Changing a nanobody against a Bacillus YolD-like protein

The target is a YolD-like family protein from Bacillus, and the sequence used here may be just one domain of it.

Target sequence: MYDSSHKIRGILEDLNKLPKPIVTEDMREQLERSLIYSMQTKEEIDISYYRDGHISNMYINVLHIEPMTKTVYCTDAFGLNTEFKFDELVNIAD

Starting nanobody (VHH): EVQLVESGGGLVQAGGSLRLSCAASGSTSGILIMGWYRQAPGKQRVVVASITSGGSTYYSNSVKGRFTISRDNAKNTVYLQMNSLKPEDTAVYYCWLWKLGGDTYWGQGTQVTVSS

Computed backbone of the complex, before any changes:
Amino acid sequence: MYDSSHKIRGILEDLNKLPKPIVTEDMREQLERSLIYSMQTKEEIDISYYRDGHISNMYINVLHIEPMTKTVYCTDAFGLNTEFKFDELVNIAD
Amino acid sequence: EVQLVESGGGLVQAGGSLRLSCAASGSTSGILIMGWYRQAPGKQRVVVASITSGGSTYYSNSVKGRFTISRDNAKNTVYLQMNSLKPEDTAVYYCWLWKLGGDTYWGQGTQVTVSS
């Protein structure tokens, strides 16, 4: 059963969210080249993505880019399938 | 702007072969990936194959071992060699490409019909 602080916790969680970072044209082009590099070489790349107010990192191998839905299909470091909308990607970490 | 023109579609018997071509023209610098999608009657358009500017290929599971994608970068042309064709391969085949920093582009489609 929720207590009287439930609304306050929801407000505090919202205050911890970051706005989506600005991705410059140079950063977008670097991202595109890195995605293609992973597809070509089968090497992992370290990406950053923005989801639900947070920036997270993941190593991925890019399998395919779906142009109709703007979706990057990939595998994670454990070989499990995952996907990102292109608009969720904010940079390539190192 | 980029224009894509497909050719090579037609009617073929099951077990036969066809070769599709797609030529890109216009502002063709910076093409990163070219490929093929297909749309069967009443179904969504789905990936068939793609190829990067460096020659790395991707195939859907339904065409692996039967279809081969290739690319002539000097002509900005992509080819799809379709062997061992089945009636389930009947669809409109669409060429597409992705250009650096830009949008994706689509061709008008070419009909492939495989009869039993």

The site on the target includes a helix bearing Glu29, Glu32, Arg33, Ile36, Met39 and Gln40, a strand and loop running from His64 to Lys70, and Phe86. The nanobody meets it with all three CDR loops and part of its framework. Numbering is sequential along each chain, not by an antibody scheme. All structures, and all verdicts on binding, are computed rather than measured. Each design changes the nanobody and is made from, and compared with, the best design so far.

1. Should Thr52→Ile, Ser53→Ala and Gly101→Glu go into the affinity-maturation round? Result: No; predicted binding falls sharply. The binder's Thr52 starts out hydrogen-bonded to target Gln40, which its Ser53 only grazes, while its Gly101 backbone bonds to target Glu32. The variant has no reliable pose, but losing a hydroxyl and bringing an acid near target glutamates are both plausible costs.

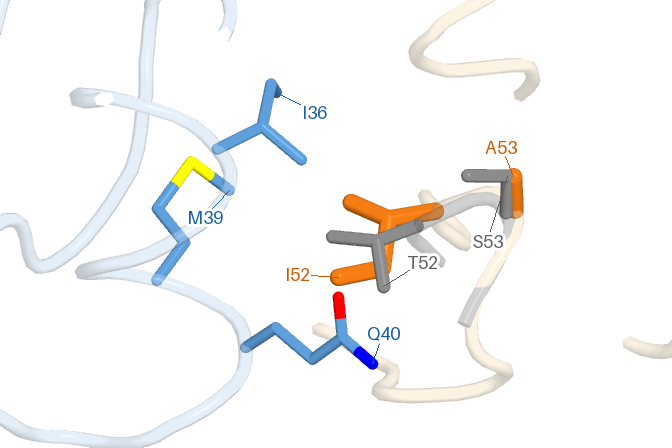
Thr52→Ile and Ser53→Ala near target Ile36, Met39 and Gln40, with old side chains gray, new ones orange and target residues blue. Dashes in these pictures mark polar contacts in a single prediction; the discussion ignores those that don't recur across predictions.

2. Do Leu32→Phe and Ser53→Arg damage binding? Result: They do; modelled binding suffers badly. The binder's Leu32, in CDR1, rests against target Ile36, where a rigid ring may fit poorly. With no dependable pose, the arginine cannot be ruled out either.

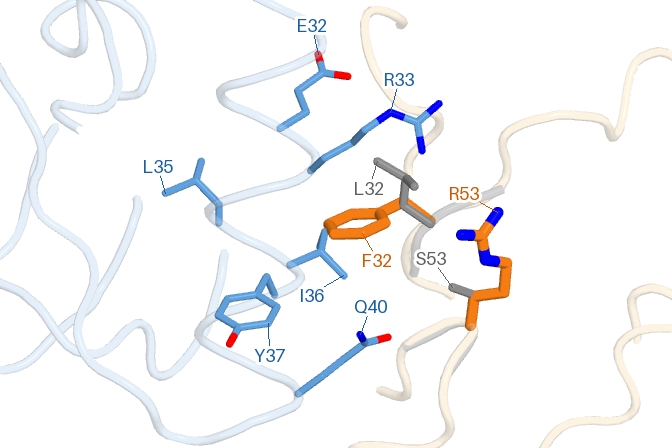
Leu32→Phe and Ser53→Arg laid onto the earlier pose, near target Glu32, Ile36 and Gln40.

3. If we make Ile33→Ala, Met34→Val and Ser53→Asp, do we lose affinity? Result: Yes, predicted affinity falls. Of these binder residues, only Ile33 makes a firm contact, with target Met39. Alanine would shrink that nonpolar surface, though the variant's placement is too uncertain to confirm it.

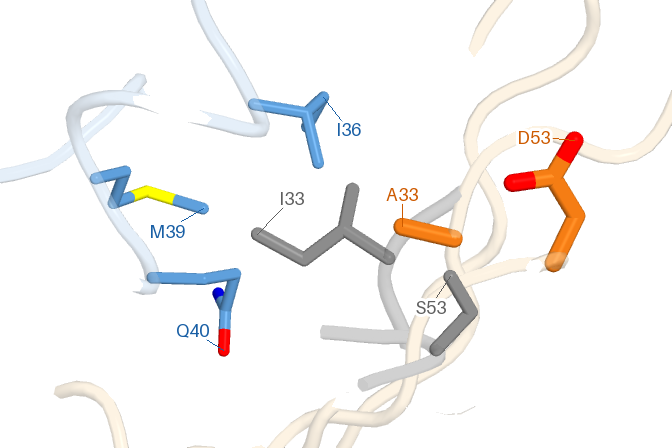
Ile33→Ala and Ser53→Asp near target Ile36, Met39 and Gln40.

4. Do Thr52→Ala and Gly54→Gln belong in the maturation round? Result: No; they are predicted to undermine binding severely. Both CDR2 residues start out hydrogen-bonded to target Gln40, the glycine through its backbone. No clear pose emerges, but alanine offers neither threonine's hydroxyl nor as much surface for target Met39.

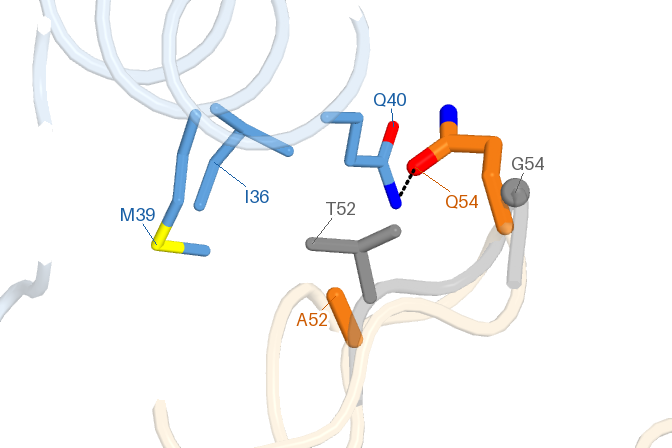
Thr52→Ala and Gly54→Gln near target Ile36, Met39 and Gln40.

5. Do Gly30→Gln and Gly102→Asn harm binding? Result: They don't; predicted binding improves, and both are carried forward. The binder's Gln30 brushes target Arg33, where glycine made no lasting contact. In CDR3, Gly102 only skimmed target Glu32, whereas Asn102 bonds to it through the backbone, hydrogen-bonds to target Lys70 and lies against Phe86. The binder's Trp98 also reaches Lys70, while its Thr104 slips off target Pro67. The asparagine looks the larger contributor, though it is not tested alone.

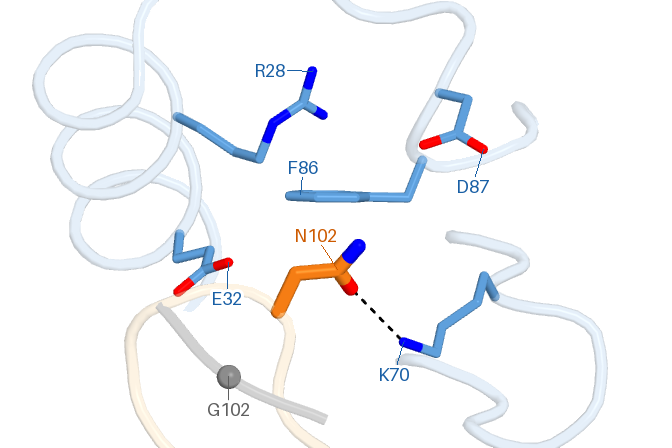
Gly102→Asn near target Arg28, Glu32, Lys70 and Phe86.

6. If we make Thr52→Trp, Trp96→Tyr and Trp98→Asp, is affinity lost? Result: Yes, computed affinity drops steeply. The binder's Trp96 covers target Pro67, and its Trp98 spans target Ile65, Pro67, Lys70 and Phe86. A small, charged aspartate is an unlikely substitute on that largely nonpolar patch, and tryptophan may be too bulky beside target Gln40. No trustworthy pose separates these explanations.

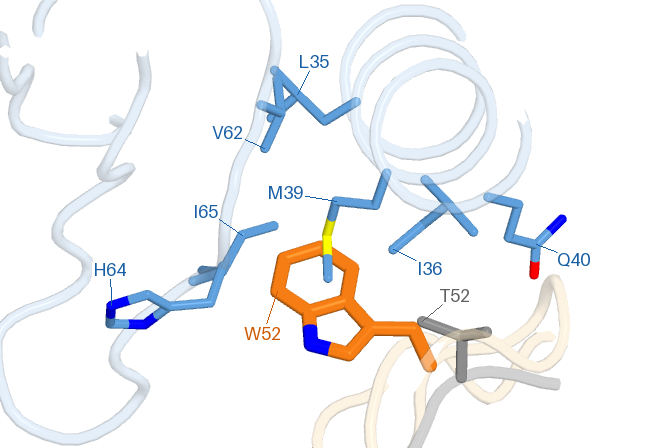
Thr52→Trp laid onto the earlier pose, near target Ile36, Met39, Gln40 and His64.

7. Should Leu32→Phe, Ser56→Arg and Tyr58→Gln be taken forward? Result: No; predicted binding is far weaker. These binder positions touch target Ile36, Gln40 and His64, respectively. The variant cannot be placed with confidence, but glutamine removes the aromatic ring that met the histidine.

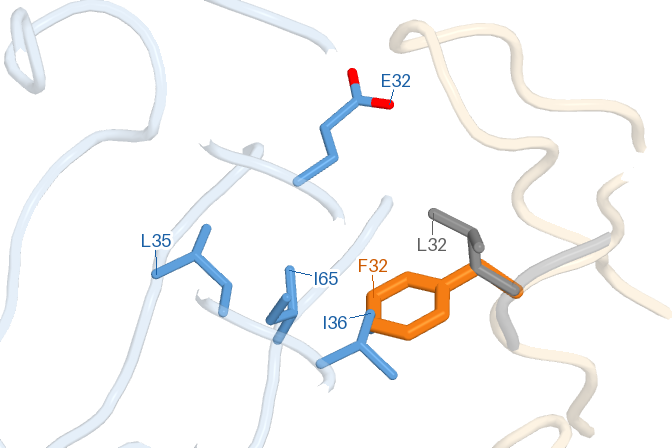
Leu32→Phe laid onto the earlier pose, near target Glu32, Leu35, Ile36 and Ile65.

8. Do Asn102→Ile and Thr104→Glu damage binding? Result: They do; modelled binding suffers. The binder's Ile102 keeps the backbone bond to target Glu32 and sits against Arg28 and Phe86, but it and the binder's Trp98 both lose target Lys70. Binder Glu104 presses on target Pro67, which threonine only grazed. A charge against that nonpolar ring may be unfavorable.

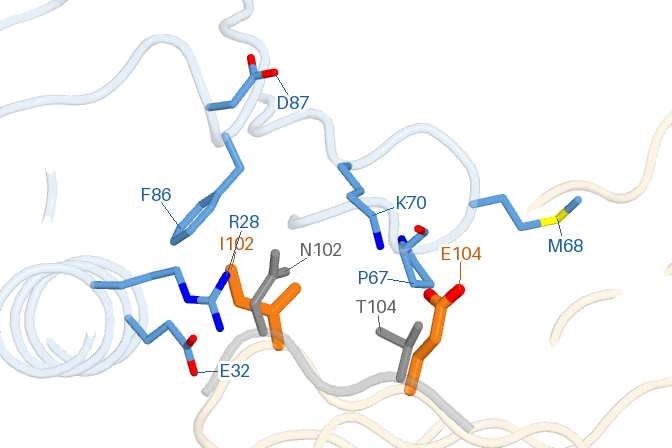
Asn102→Ile and Thr104→Glu near target Arg28, Glu32, Pro67, Lys70 and Phe86.

9. If we make Gly54→Val, Ser56→Ala and Gly101→Leu, do we lose affinity? Result: Yes, affinity is expected to fall. The binder's Val54 trades a backbone bond to target Gln40 for simple contact, and its Ala56 stays against that residue. Binder Leu101 keeps its backbone bond but lays a greasy side chain on target Glu25 and Glu29, perhaps a poor match. The binder's Trp98 contact and Asn102 bond with target Lys70 also disappear.

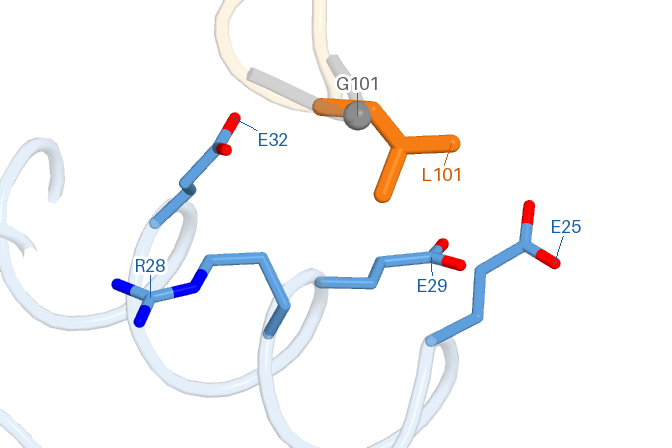
Gly101→Leu near target Glu25, Arg28, Glu29 and Glu32.

10. Are Trp98→Leu and Asn102→Gly worth including in the maturation round? Result: No; they are predicted to weaken binding. The binder's Leu98 holds none of tryptophan's contacts, suggesting that this patch needs a large ring. Its Gly102 makes backbone bonds to target Glu32 and Lys70 but leaves Phe86, so the reversion may contribute too.

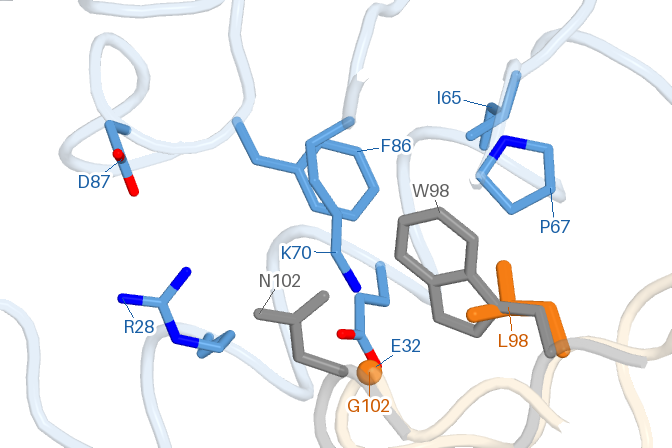
Trp98→Leu and Asn102→Gly near target Glu32, Ile65, Pro67, Lys70 and Phe86.

11. Do Asn102→Lys and Thr104→Ser impair binding? Result: They don't; predicted binding is about level, and neither is kept. The binder's Lys102 gives up asparagine's bonds and merely brushes target Glu32, while its Ser104 stays marginal at target Pro67. New links may compensate: binder Asp103 forms a salt bridge with target Lys70, and binder Tyr37 hydrogen-bonds to target His64.

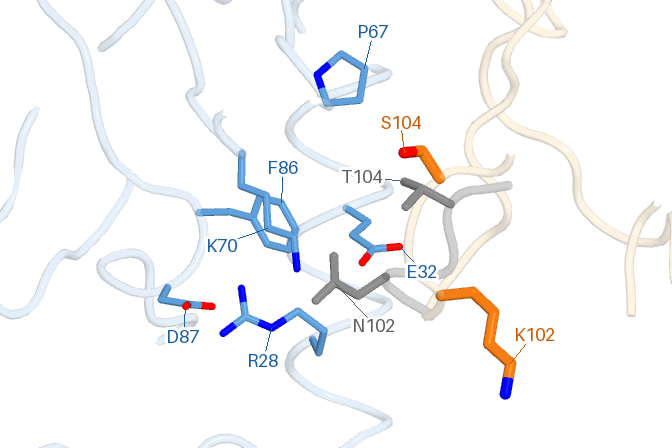
Asn102→Lys and Thr104→Ser near target Glu32, Pro67, Lys70 and Phe86.

12. If we make Ile33→Ala, Tyr58→Ser and Gly101→His, does affinity drop? Result: Yes, predicted affinity falls a long way. In the best design so far, the binder's Ile33 meets target Ile36 and Ile65, its Tyr58 meets target His64, and its Gly101 backbone bonds to target Glu32. Shrinking two contact residues could explain the loss, but no reliable pose shows this or what the new histidine does.

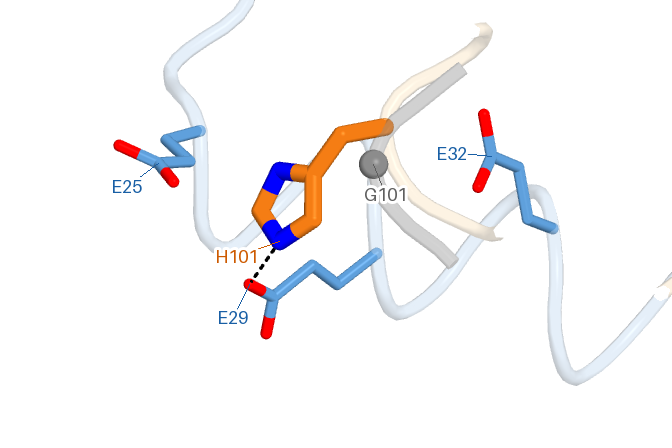
Gly101→His near target Glu25, Glu29 and Glu32.

13. Should Ser50→His, Lys99→Met and Thr104→Ile go into the maturation round? Result: Yes; they are predicted to boost binding, and all three are carried forward. Where serine had no steady contact, the binder's His50 lies against target His64 and hydrogen-bonds to the backbone of Ile65. Binder Ile104 turns glancing contacts with target Pro67 and Lys70 into firm ones, plausibly because it suits the proline ring and lysine's hydrocarbon stem. Binder Met99, like the lysine it replaces, hardly reaches target Glu32. Credit belongs to the set.

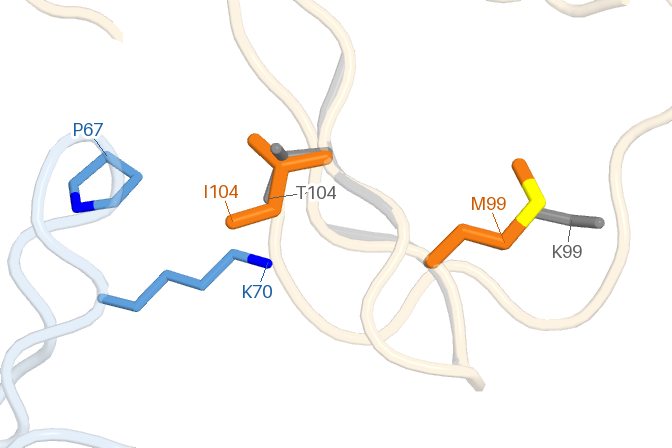
Thr104→Ile and Lys99→Met, with target Pro67 and Lys70.

14. Do Met99→Arg and Asn102→Leu damage binding? Result: They don't; modelled binding is stable, and the best design so far stays. Binder position 99 remains peripheral. The binder's Leu102 loses target Lys70 but keeps Arg28, Phe86 and the backbone bond to Glu32, so asparagine's side-chain bond appears dispensable here.

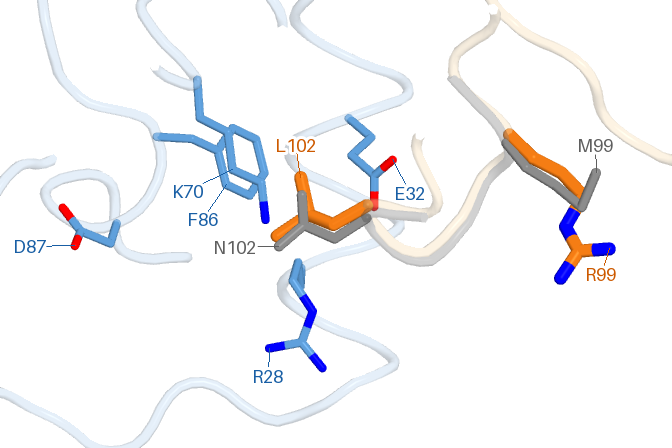
Asn102→Leu and Met99→Arg, with target Arg28, Glu32, Lys70 and Phe86.

15. If we make Ser53→Leu and Gly101→Arg, do we lose affinity? Result: No, predicted affinity holds about steady, and neither change is adopted. Binder position 53 still only skims target Gln40. The binder's Arg101 keeps its backbone bond and adds salt bridges to target Glu25, Asp26 and Glu29, while its Asn102 loses target Lys70. The charges match, but exposed salt bridges often gain little over contact with water.

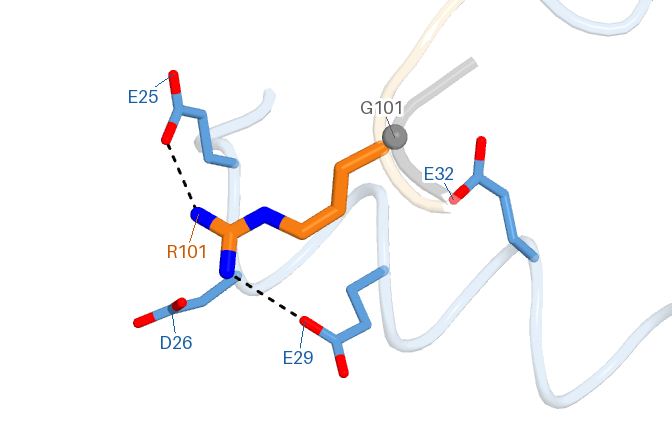
Gly101→Arg near target Glu25, Asp26, Glu29 and Glu32.

16. Do Leu32→Phe and Gly55→Ser earn a place in the maturation round? Result: No; predicted binding is much weaker. The binder's Phe32 keeps target Glu32 and Ile36 and adds Ile65, but binder Ile33 loses target Ile36 and binder Trp98 loses target Glu32. Binder position 55 stays at the fringe of target Gln40. The ring may crowd its neighbors, consistent with designs 2 and 7, although it never appears alone.

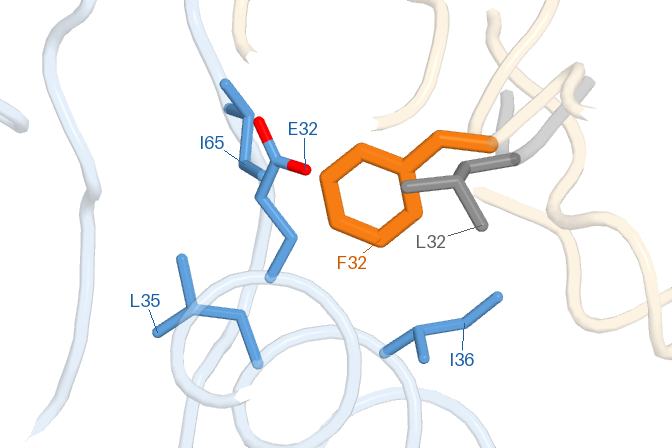
Leu32→Phe near target Glu32, Leu35, Ile36 and Ile65.

17. Do Gln30→Glu and Gly54→Leu hurt binding? Result: They don't; computed binding improves, and both are carried forward. The binder's Glu30 turns what had become a hydrogen bond to target Arg33 into a salt bridge. Its Leu54 gives up glycine's backbone bond to target Gln40 but rests on both Gln40 and Ile36, which the shorter valine of design 9 did not reach. Binder Thr52 lets go of Gln40 as binder Ser56 gains a backbone bond to it. Charge pairing and added nonpolar contact may both help.

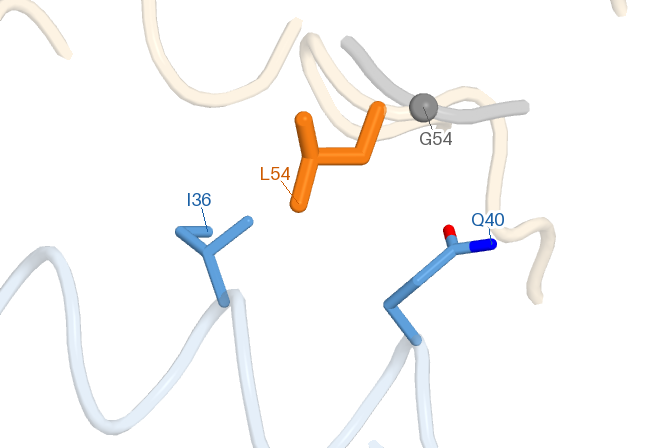
Gly54→Leu near target Ile36 and Gln40.

18. If we make Ile33→Asn and Tyr58→His, is affinity lost? Result: Yes, predicted affinity falls heavily. The binder's Asn33 keeps target Ile36 but loses Ile65, and its His58 leaves target His64 to graze Leu63. Binder His50 swaps its bond to the target Ile65 backbone for one to His64. Smaller, more polar side chains seem to unsettle the fit along this strand.

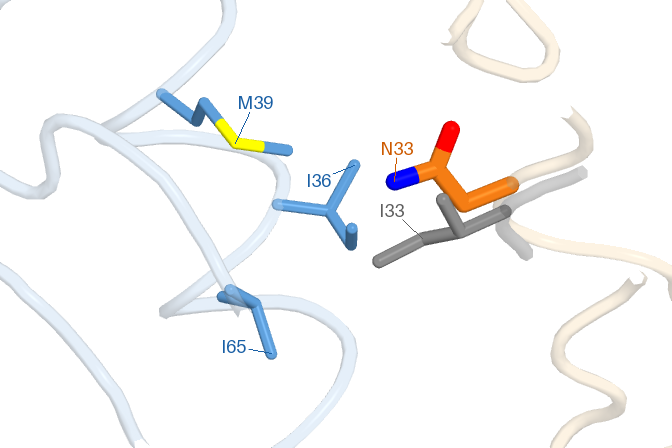
Ile33→Asn near target Ile36, Met39 and Ile65.

19. Should Leu32→Ser and Tyr58→Phe go into the maturation round? Result: No; they are predicted to undermine binding severely. Serine would remove much of the binder's contact with target Glu32 and Ile36, while phenylalanine drops only a hydroxyl beside target His64. The serine is the likelier cause, but without a dependable pose that remains a guess.

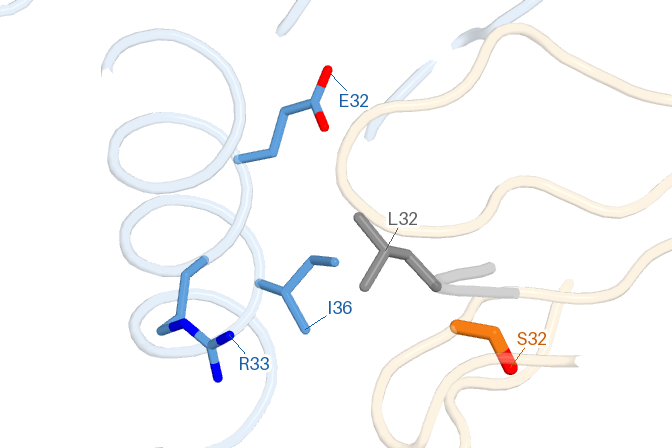
Leu32→Ser near target Glu32, Arg33 and Ile36.

The overall best is design 17, predicted to bind far better than the start, with a confidently modelled interface. It carries Gly30→Glu, Ser50→His, Gly54→Leu, Lys99→Met, Gly102→Asn and Thr104→Ile.

Final sequence: EVQLVESGGGLVQAGGSLRLSCAASGSTSEILIMGWYRQAPGKQRVVVAHITSLGSTYYSNSVKGRFTISRDNAKNTVYLQMNSLKPEDTAVYYCWLWMLGNDIYWGQGTQVTVSS

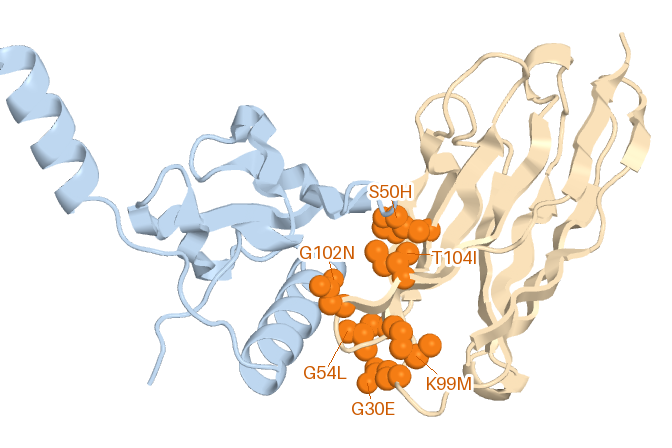
The whole final complex, with the target pale blue, the binder pale orange and side chains that differ from the start as orange spheres.

What does this target want from a binder? No change was tested alone, so each preference is an inference. The predictions favor aliphatic side chains around target Ile36, supplied by the binder's Leu32, Ile33 and Leu54, with binder Thr52 beside them. They favor binder Trp98 across target Ile65 and Phe86, and binder Trp96 and Ile104 on target Pro67, alongside the unchanged framework contacts with target Glu66 to Met68. Rings suit target His64, as in the binder's His50 and Tyr58.

At the polar edge, the predictions favor an acid at binder position 30 facing target Arg33, and backbone bonds from binder positions 101 and 102 to target Glu32. Asparagine serves at binder position 102, though alternatives are tolerated, and binder position 99 contributes little contact. The predictions discourage phenylalanine at binder position 32, small or polar replacements at 32, 33 and 98, replacing Tyr58, and acids at 101 or 104.